# Mutating a minibinder against bacterial dihydrofolate reductase

Target, bacterial dihydrofolate reductase: MRIAMIAAMANNRVIGSDNGMPWHLPADLRHFKTITSGKPVVMGRNTFESIGRPLPNRTNIVVTGNPGFEAEGVVIVSSLDAALKLAAEHTDEAEEVMVIGGGKVYDALLPQADVLYLTHIDLQVEGDTYFPDYHNQGQWQEVHHKACKADAKNPYDYTFVTLERKA

Starting minibinder: ETFLQKVKKAFSRKDLERVLRMFARKNGISLSLVDAFLNNTEVSEEIVKRFGKEDVEKLYYYLSQFFILNVGDP

Backbone model:
């Protein structure tokens, strides 16, 4: 099982808050759905609450230290290690578990991540949550790069980048 | 067909009310604006004037994200 992280970020690695993203970029949400469909997803409670319901066609694993938290259609675990063990039971050796946020989950799991699916949005915006400084926390090889221009529905330029951790 | 009409066909009113109210509370958005989205087939200029462009856009974008993640492109 490979551990993959997926995130969209503005300039200076600003990701949205657990209360939502400070941008509207439908093409990135479509990319997110395409990359994550059919794979187990791991998220913190605040990310789950922002999404509002379980993502369809995916095993949803929510990490929280709150033993009283309950939600229909998701699997709740109390630690990231438990989340990864559970995800391994639902993935073949060649498959990925998708880490979808938020910032604390990205920070904790970056050392174990094998793949980063990043969207770089050409937007300057203030935020309180950041994707970790991955350039300084491992050696990464770019295996995919697709630059896209703004259009009528997507008001910013954006670039999809896939990074794999070097051995 | 308007975006709000598409959303209301795809989701129950109870589901929409739950997610929109949760988002609104977390972001300091009036619950009356949520009611306006639930009770109307479009976001009129009157709604924008009453509640302000910023809050209307935040709620509209959240609902658009919710739709895309659960159904697909509108």
């Amino acid at each position: 099982m490979r551990i993959a992280m997926i995130a969209a970020m503005a300039n200076n690695r600003v990701i949205g808050s657990d209360n939502g993203m400070p941008w509207h970029l439908p093409a990135d949400l479509r990319h997110f759905k395409t990359i994550t469909s059919g794979k187990p997803v791991v998220m913190g409670r605040n990310t789950f609450e922002s999404i509002g319901r379980p993502l369809p066609n995916r095993t949803n694993i929510v990490v929280t230290g709150n033993p009283g938290f309950e939600a229909e259609g998701v699997v709740i675990v109390s630690s990231l290690d438990a989340a990864l063990k559970l995800a391994a039971e639902h993935t073949d050796e060649a498959e990925e578990v998708m880490v979808i946020g938020g910032g604390k989950v990205y920070d904790a799991l970056l050392p174990q991540a094998d793949v980063l699916y990043l969207t770089h949005i050409d937007l300057q915006v203030e935020g309180d949550t950041y994707f970790p400084d991955y350039h300084n926390q491992g050696q990464w090889q770019e295996v995919h790069h697709k630059a896209c221009k703004a259009d009528a529905k997507n008001p910013y330029d954006y670039t999809f980048v896939t990074l794999e951790r070097k051995a | 067909e308007t975006f709000l009409q598409k959303v209301k066909k795809a989701f129950s009113r109870k589901d929409l009310e739950r997610v929109l109210r949760m988002f609104a509370r977390k972001n300091g958005i009036s619950l009356s604006l949520v009611d306006a989205f639930l009770n109307n087939t479009e976001v009129s200029e009157e709604i924008v004037k009453r509640f302000g462009k910023e809050d209307v856009e935040k709620l509209y974008y959240y609902l658009s994200q919710f739709f895309i993640l659960n159904v697909g492109d509108p």

Every structure and binding outcome here was computed, not measured, and is at best an informed guess.

## Polar contacts with target S50–R53 and R30

The first mutant was Y62M. Binder Y62, in helix 5, hydrogen-bonded to the backbone of target S50. The predicted effect on affinity was detrimental. The mutant could not be placed reliably on the target, but methionine lacks tyrosine's hydroxyl, so losing that bond was a plausible cause.

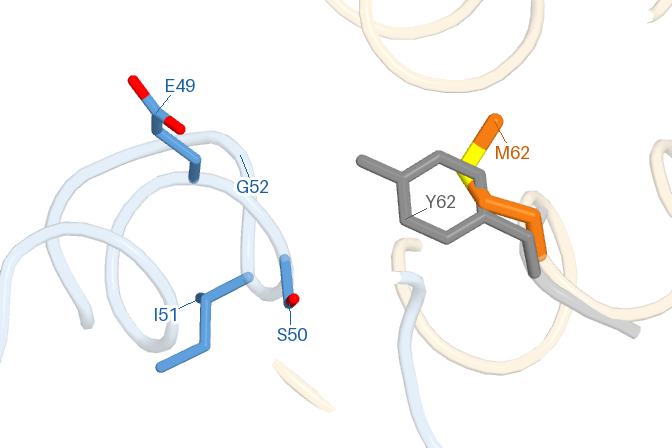
Y62M near target E49, S50, I51 and G52, with the old side chain gray, the new one orange and target residues blue. The close-ups each come from a single predicted structure, whose polar contacts are dashed; the text follows the consensus of the predictions, so the two can differ.

Binder N70, also in helix 5, lay against target R53 and hydrogen-bonded to it. Grafting N70Y onto the current lead, still the starting design, loosened its modelled grip. No dependable binding geometry emerged. Tyrosine may have given up the amide's bond without finding a partner for its own hydroxyl.

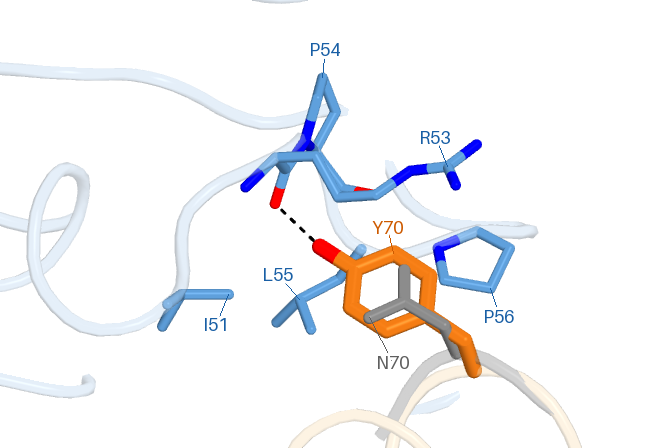
N70Y beside target I51 and R53–P56.

R18W replaced a helix 2 arginine that hydrogen-bonded to the backbone of target G52. This mutant was predicted to bind worse. Its placement was uncertain, though a rigid indole probably could not reach the backbone as the long, flexible arginine had.

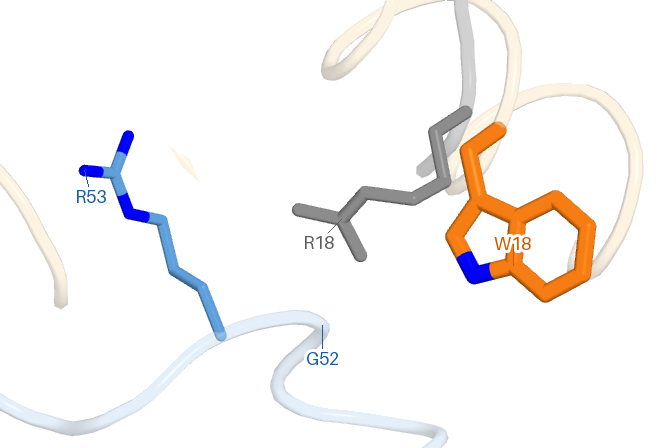
R18W beside target G52 and R53.

D73W altered the binder's C-terminal loop, where the aspartate rested against target R30 and formed a salt bridge with it. The modelled interface was plausibly less stable. Again there was no trustworthy arrangement to inspect, leaving the removed charge as a tentative explanation. The starting design remained the current lead.

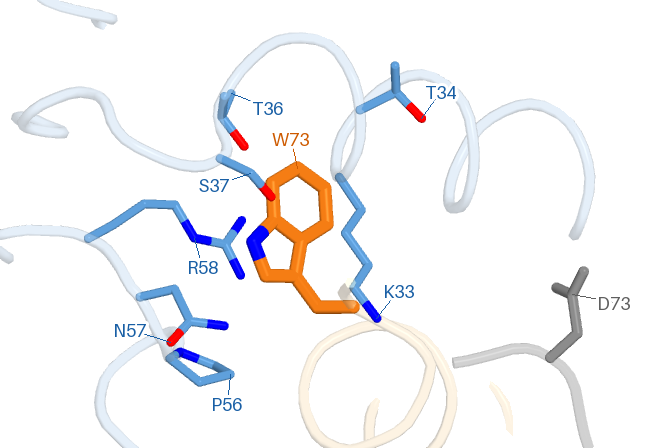
D73W, overlaid on the earlier design's pose, with target K33, T34, T36, S37 and P56–R58.

## Helix 5 against target H24–P26 and I51–P56

S64Y enlarged a helix 5 serine that only grazed target H24. In summary, the prediction was an improvement. Y64 lay against target H24 and P26, while binder N27 replaced K26 in packing against target N19. Histidine and proline rings both make good partners for an aromatic face, and tyrosine probably covered surface that serine could not reach. S64Y was carried forward.

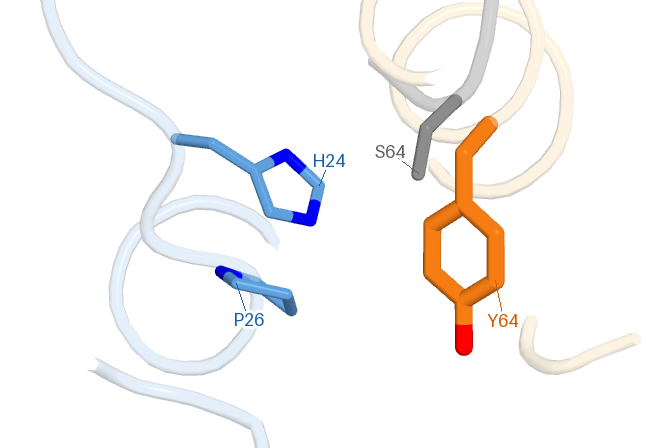
S64Y with target H24 and P26.

N70F returned to binder position 70, whose asparagine leaned on target R53 in the current lead. In this model, the mutation appeared to leave the binder better at binding. F70 contacted target I51, R53, P54, L55 and P56. A backbone hydrogen bond to target K33 passed from binder V71 to I68, and binder L69 lost contact with target L29. The phenyl ring seemed to suit this largely nonpolar patch. Tyrosine's earlier setback might reflect the cost of burying a hydroxyl, although that mutant also lacked S64Y. The current lead became S64Y+N70F.

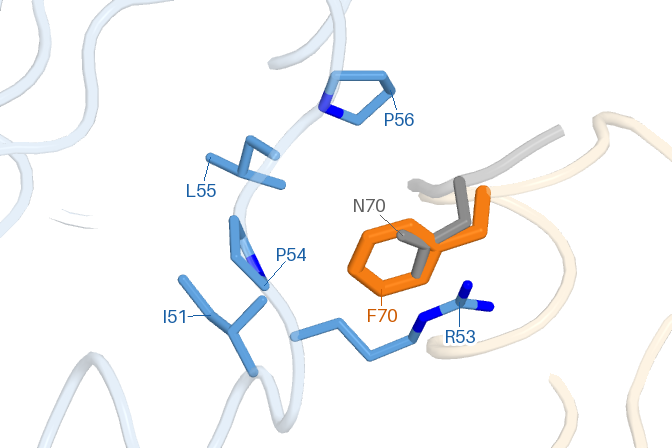
N70F with target I51, R53, P54, L55 and P56.

## Helices 2 and 5 around target E49–R53, H24 and L29

D15W put a large ring in helix 2, where the aspartate had just brushed target R53. The expected effect on affinity was detrimental. W15 packed against target G52 and R53 and hydrogen-bonded to the G52 backbone, and binder F66 reached target I51. However, binder V19 lost target G52, and both the M22 contact and the K26 salt bridge with target E49 disappeared. The indole apparently made its own contacts at the expense of the rest of the helix.

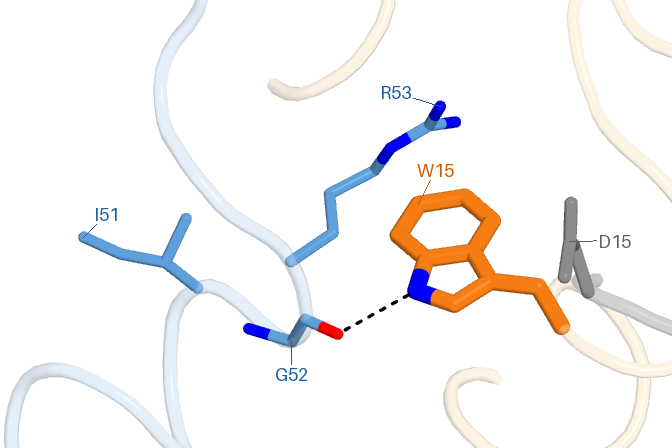
D15W near target I51, G52 and R53.

The next mutant was M22R+Y61F+P74L. Binder M22 touched target E49, binder Y61 touched target H24, and the terminal P74 had no consistent partner. Adding these mutations to the current lead greatly loosened its predicted grip. R22 lay against target E49, forming a salt bridge and a hydrogen bond to its backbone, while binder K26 lost its own bridge to E49. F61 stayed against H24, and L74 made no lasting contact. These contacts did not explain so large a drop, and no single mutation could be blamed.

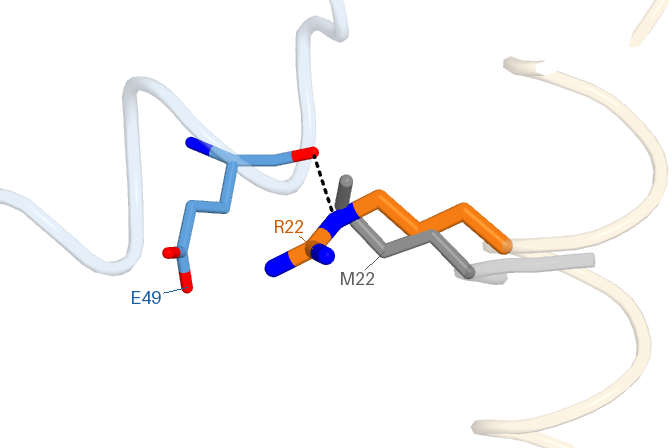
M22R beside target E49.

M22R+Y61F+Q65R was also built on S64Y+N70F, in which binder M22, Y61 and Q65 touched target E49, H24 and L29, respectively. This mutant was predicted to bind better. All three positions kept their partners, and R22 added a salt bridge with E49, although binder R18 now sat near the similarly charged target R53. Pairing with the glutamate may have helped, and the aliphatic stem of R65 could suit a leucine, but the individual contributions were not separated. All three mutations joined the current lead.

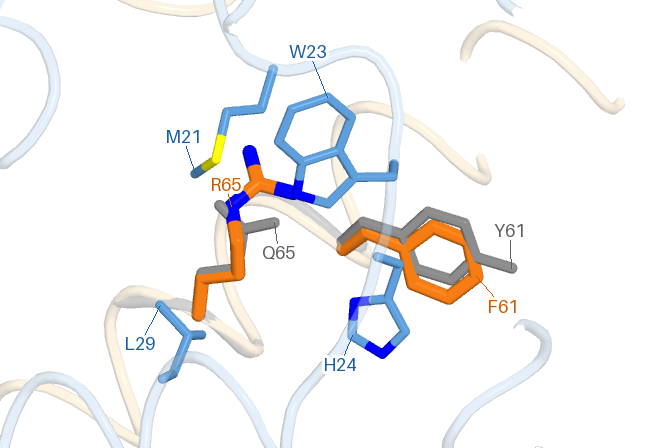
Q65R and Y61F with target M21, W23, H24 and L29.

## The margins of the interface

P74L on its own replaced the terminal proline, which had no regular contact with the target. The computed interface was plausibly less stable. L74 found no partner either, and binder I68 lost contact with target P26, suggesting an indirect effect. P74L may therefore have contributed to the drop with M22R+Y61F+P74L.

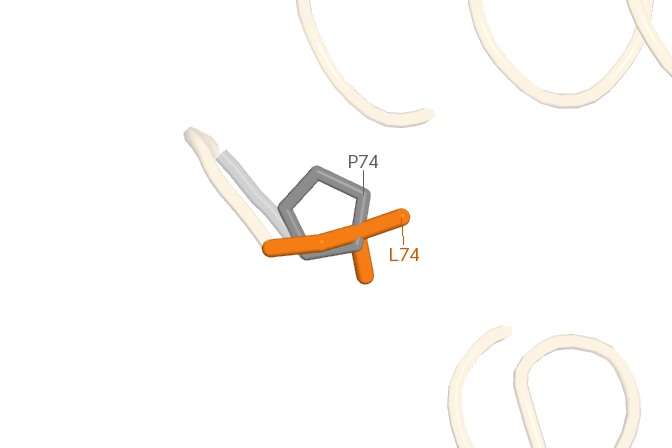
P74L, with no target residue near enough to draw.

S32D added a negative charge in binder helix 3, at a serine that did not engage the target. The prediction amounted to a neutral change. D32 also stayed clear of the target, which probably explained the indifference, and the mutation was not kept.

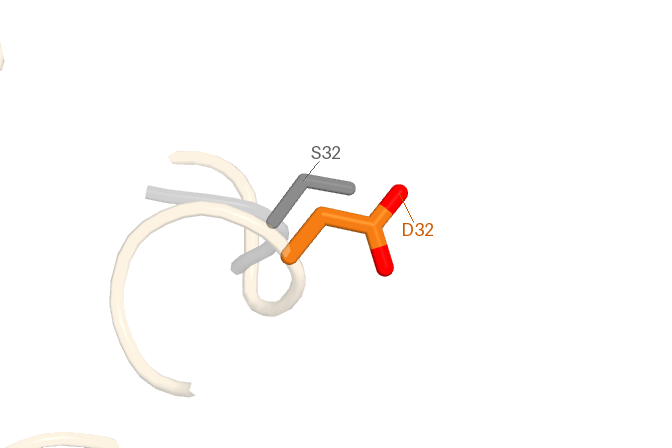
S32D, with no target residue within drawing range.

V71G removed a helix 5 side chain that skimmed target K33. In this model, it appeared to leave the binder worse at binding. G71 made no persistent contact. Binder D15 gained a salt bridge with target R53 and binder I68 reached target R30, but binder F11 lost R53, and binder R18 and V19 both lost target G52. Glycine tends to destabilize helices, so a looser helix end may have shifted the binder.

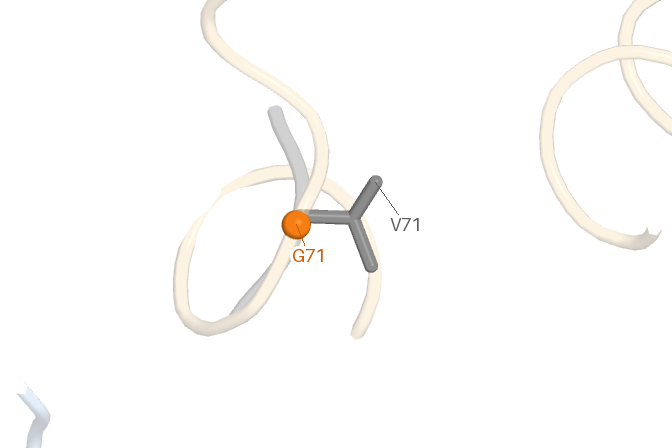
V71G, shown without target residues because none lay close enough.

V71L instead enlarged the same valine, at the edge of target K33. The computed effect on affinity was detrimental. L71 touched K33 just as lightly, so the contacts offered no explanation. V71 stayed.

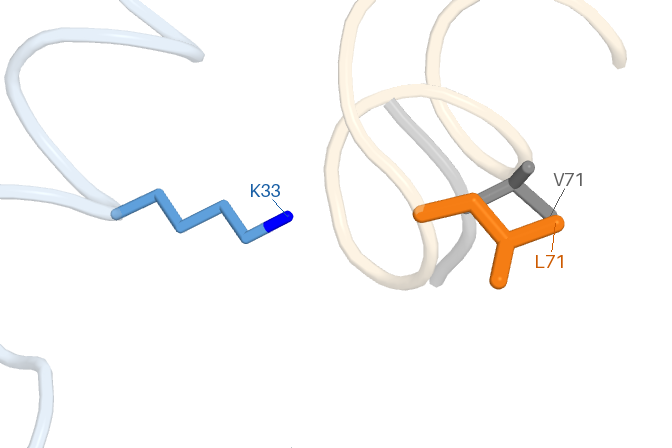
V71L beside target K33.

## Helix 5 along target H24–K33

Binder F61 rested on target H24. Grafting F61D onto the current lead weakened its predicted hold. D61 still touched H24, but a small carboxylate offers less packing surface than a ring and is costly to take out of water. That could explain why leads had accommodated tyrosine or phenylalanine here while aspartate fared worse.

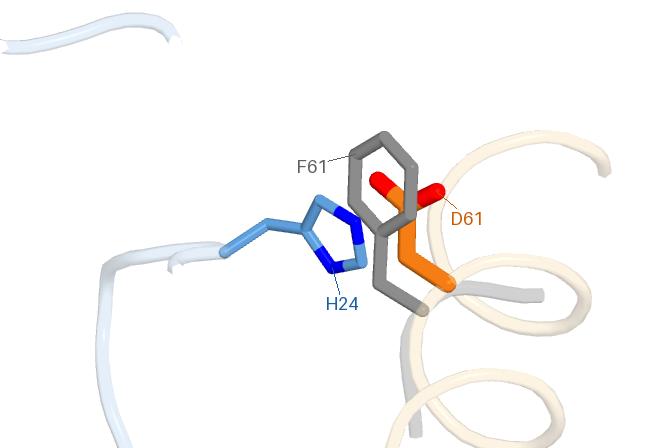
F61D beside target H24.

L69T shortened a binder leucine that sat against target F32. This mutant was predicted to bind far worse. T69 only grazed target L55, and binder I68 lost its backbone hydrogen bond to target K33. Binder R18 no longer crowded target R53, but any relief of repulsion did not compensate. Threonine was probably too short and polar for this hydrophobic site, and its β-branching is less favorable in a helix.

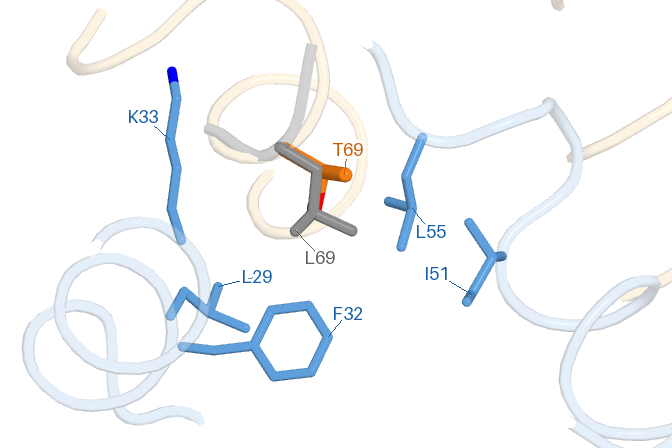
L69T among target L29, F32, K33, I51 and L55.

I68Y replaced a binder isoleucine that touched target P26 and L29 and hydrogen-bonded through its backbone to target K33. The modelled interface was plausibly more stable. Y68 lay against target L29 and R30, and binder Y64 also reached L29. Position 68 gave up P26 and K33, and binder D73 lost its salt bridge with R30. Aromatic coverage of the leucine and the arginine seemed to outweigh those losses, and I68Y was kept.

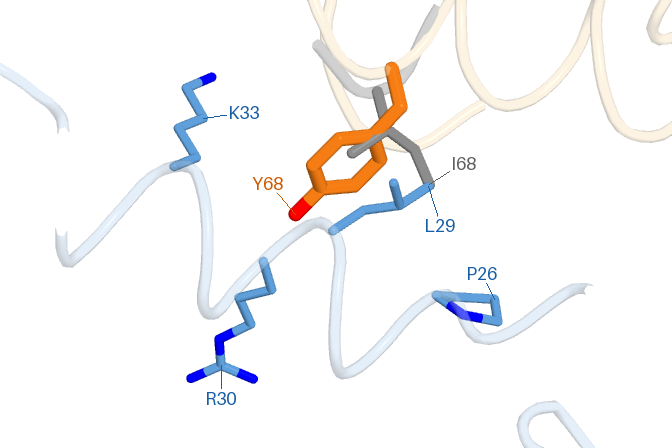
I68Y with target P26, L29, R30 and K33.

## The whole interface

The best design overall was M22R+Y61F+S64Y+Q65R+I68Y+N70F. It was predicted to bind far better than the starting design, and its interface was modelled with confidence.

Final sequence: ETFLQKVKKAFSRKDLERVLRRFARKNGISLSLVDAFLNNTEVSEEIVKRFGKEDVEKLYFYLYRFFYLFVGDP

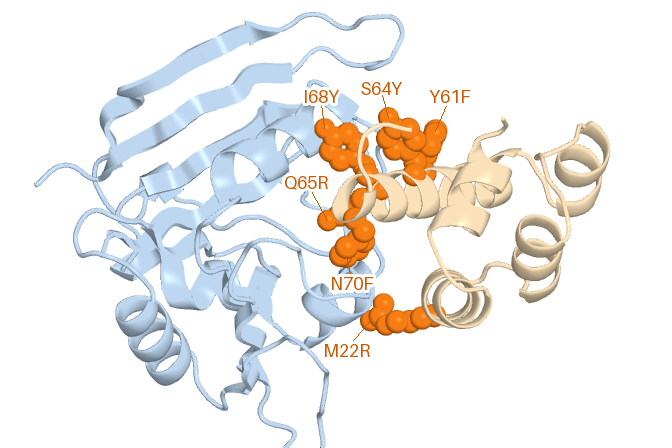
The final complex, with the target pale blue, the binder pale orange and side chains that differ from the start as orange spheres.

The predictions favored a broad aromatic and hydrophobic face on binder helix 5. Three rings each helped as single mutations: Y64 over target H24, P26 and L29; Y68 over target L29 and R30; and F70 against target I51 and R53–P56. Binder position 69 favored leucine against target F32 and L55, and position 61 a ring against target H24.

Around that face, the predictions favored keeping binder Y62 and R18, which hydrogen-bonded to the target backbone at S50 and G52. Binder R22, paired with target E49, and binder R65, against target M21 and L29, were supported only as a set with F61.

The changes to avoid, by these predictions, were short polar or acidic replacements at binder positions 61 and 69, tryptophan at 15, 18 or 73, and possibly a ring hydroxyl at 70. Binder V71 and P74 did better than their tested replacements despite making little or no contact. As D15W suggested, a side chain's new contacts had to be weighed against those lost elsewhere along the interface.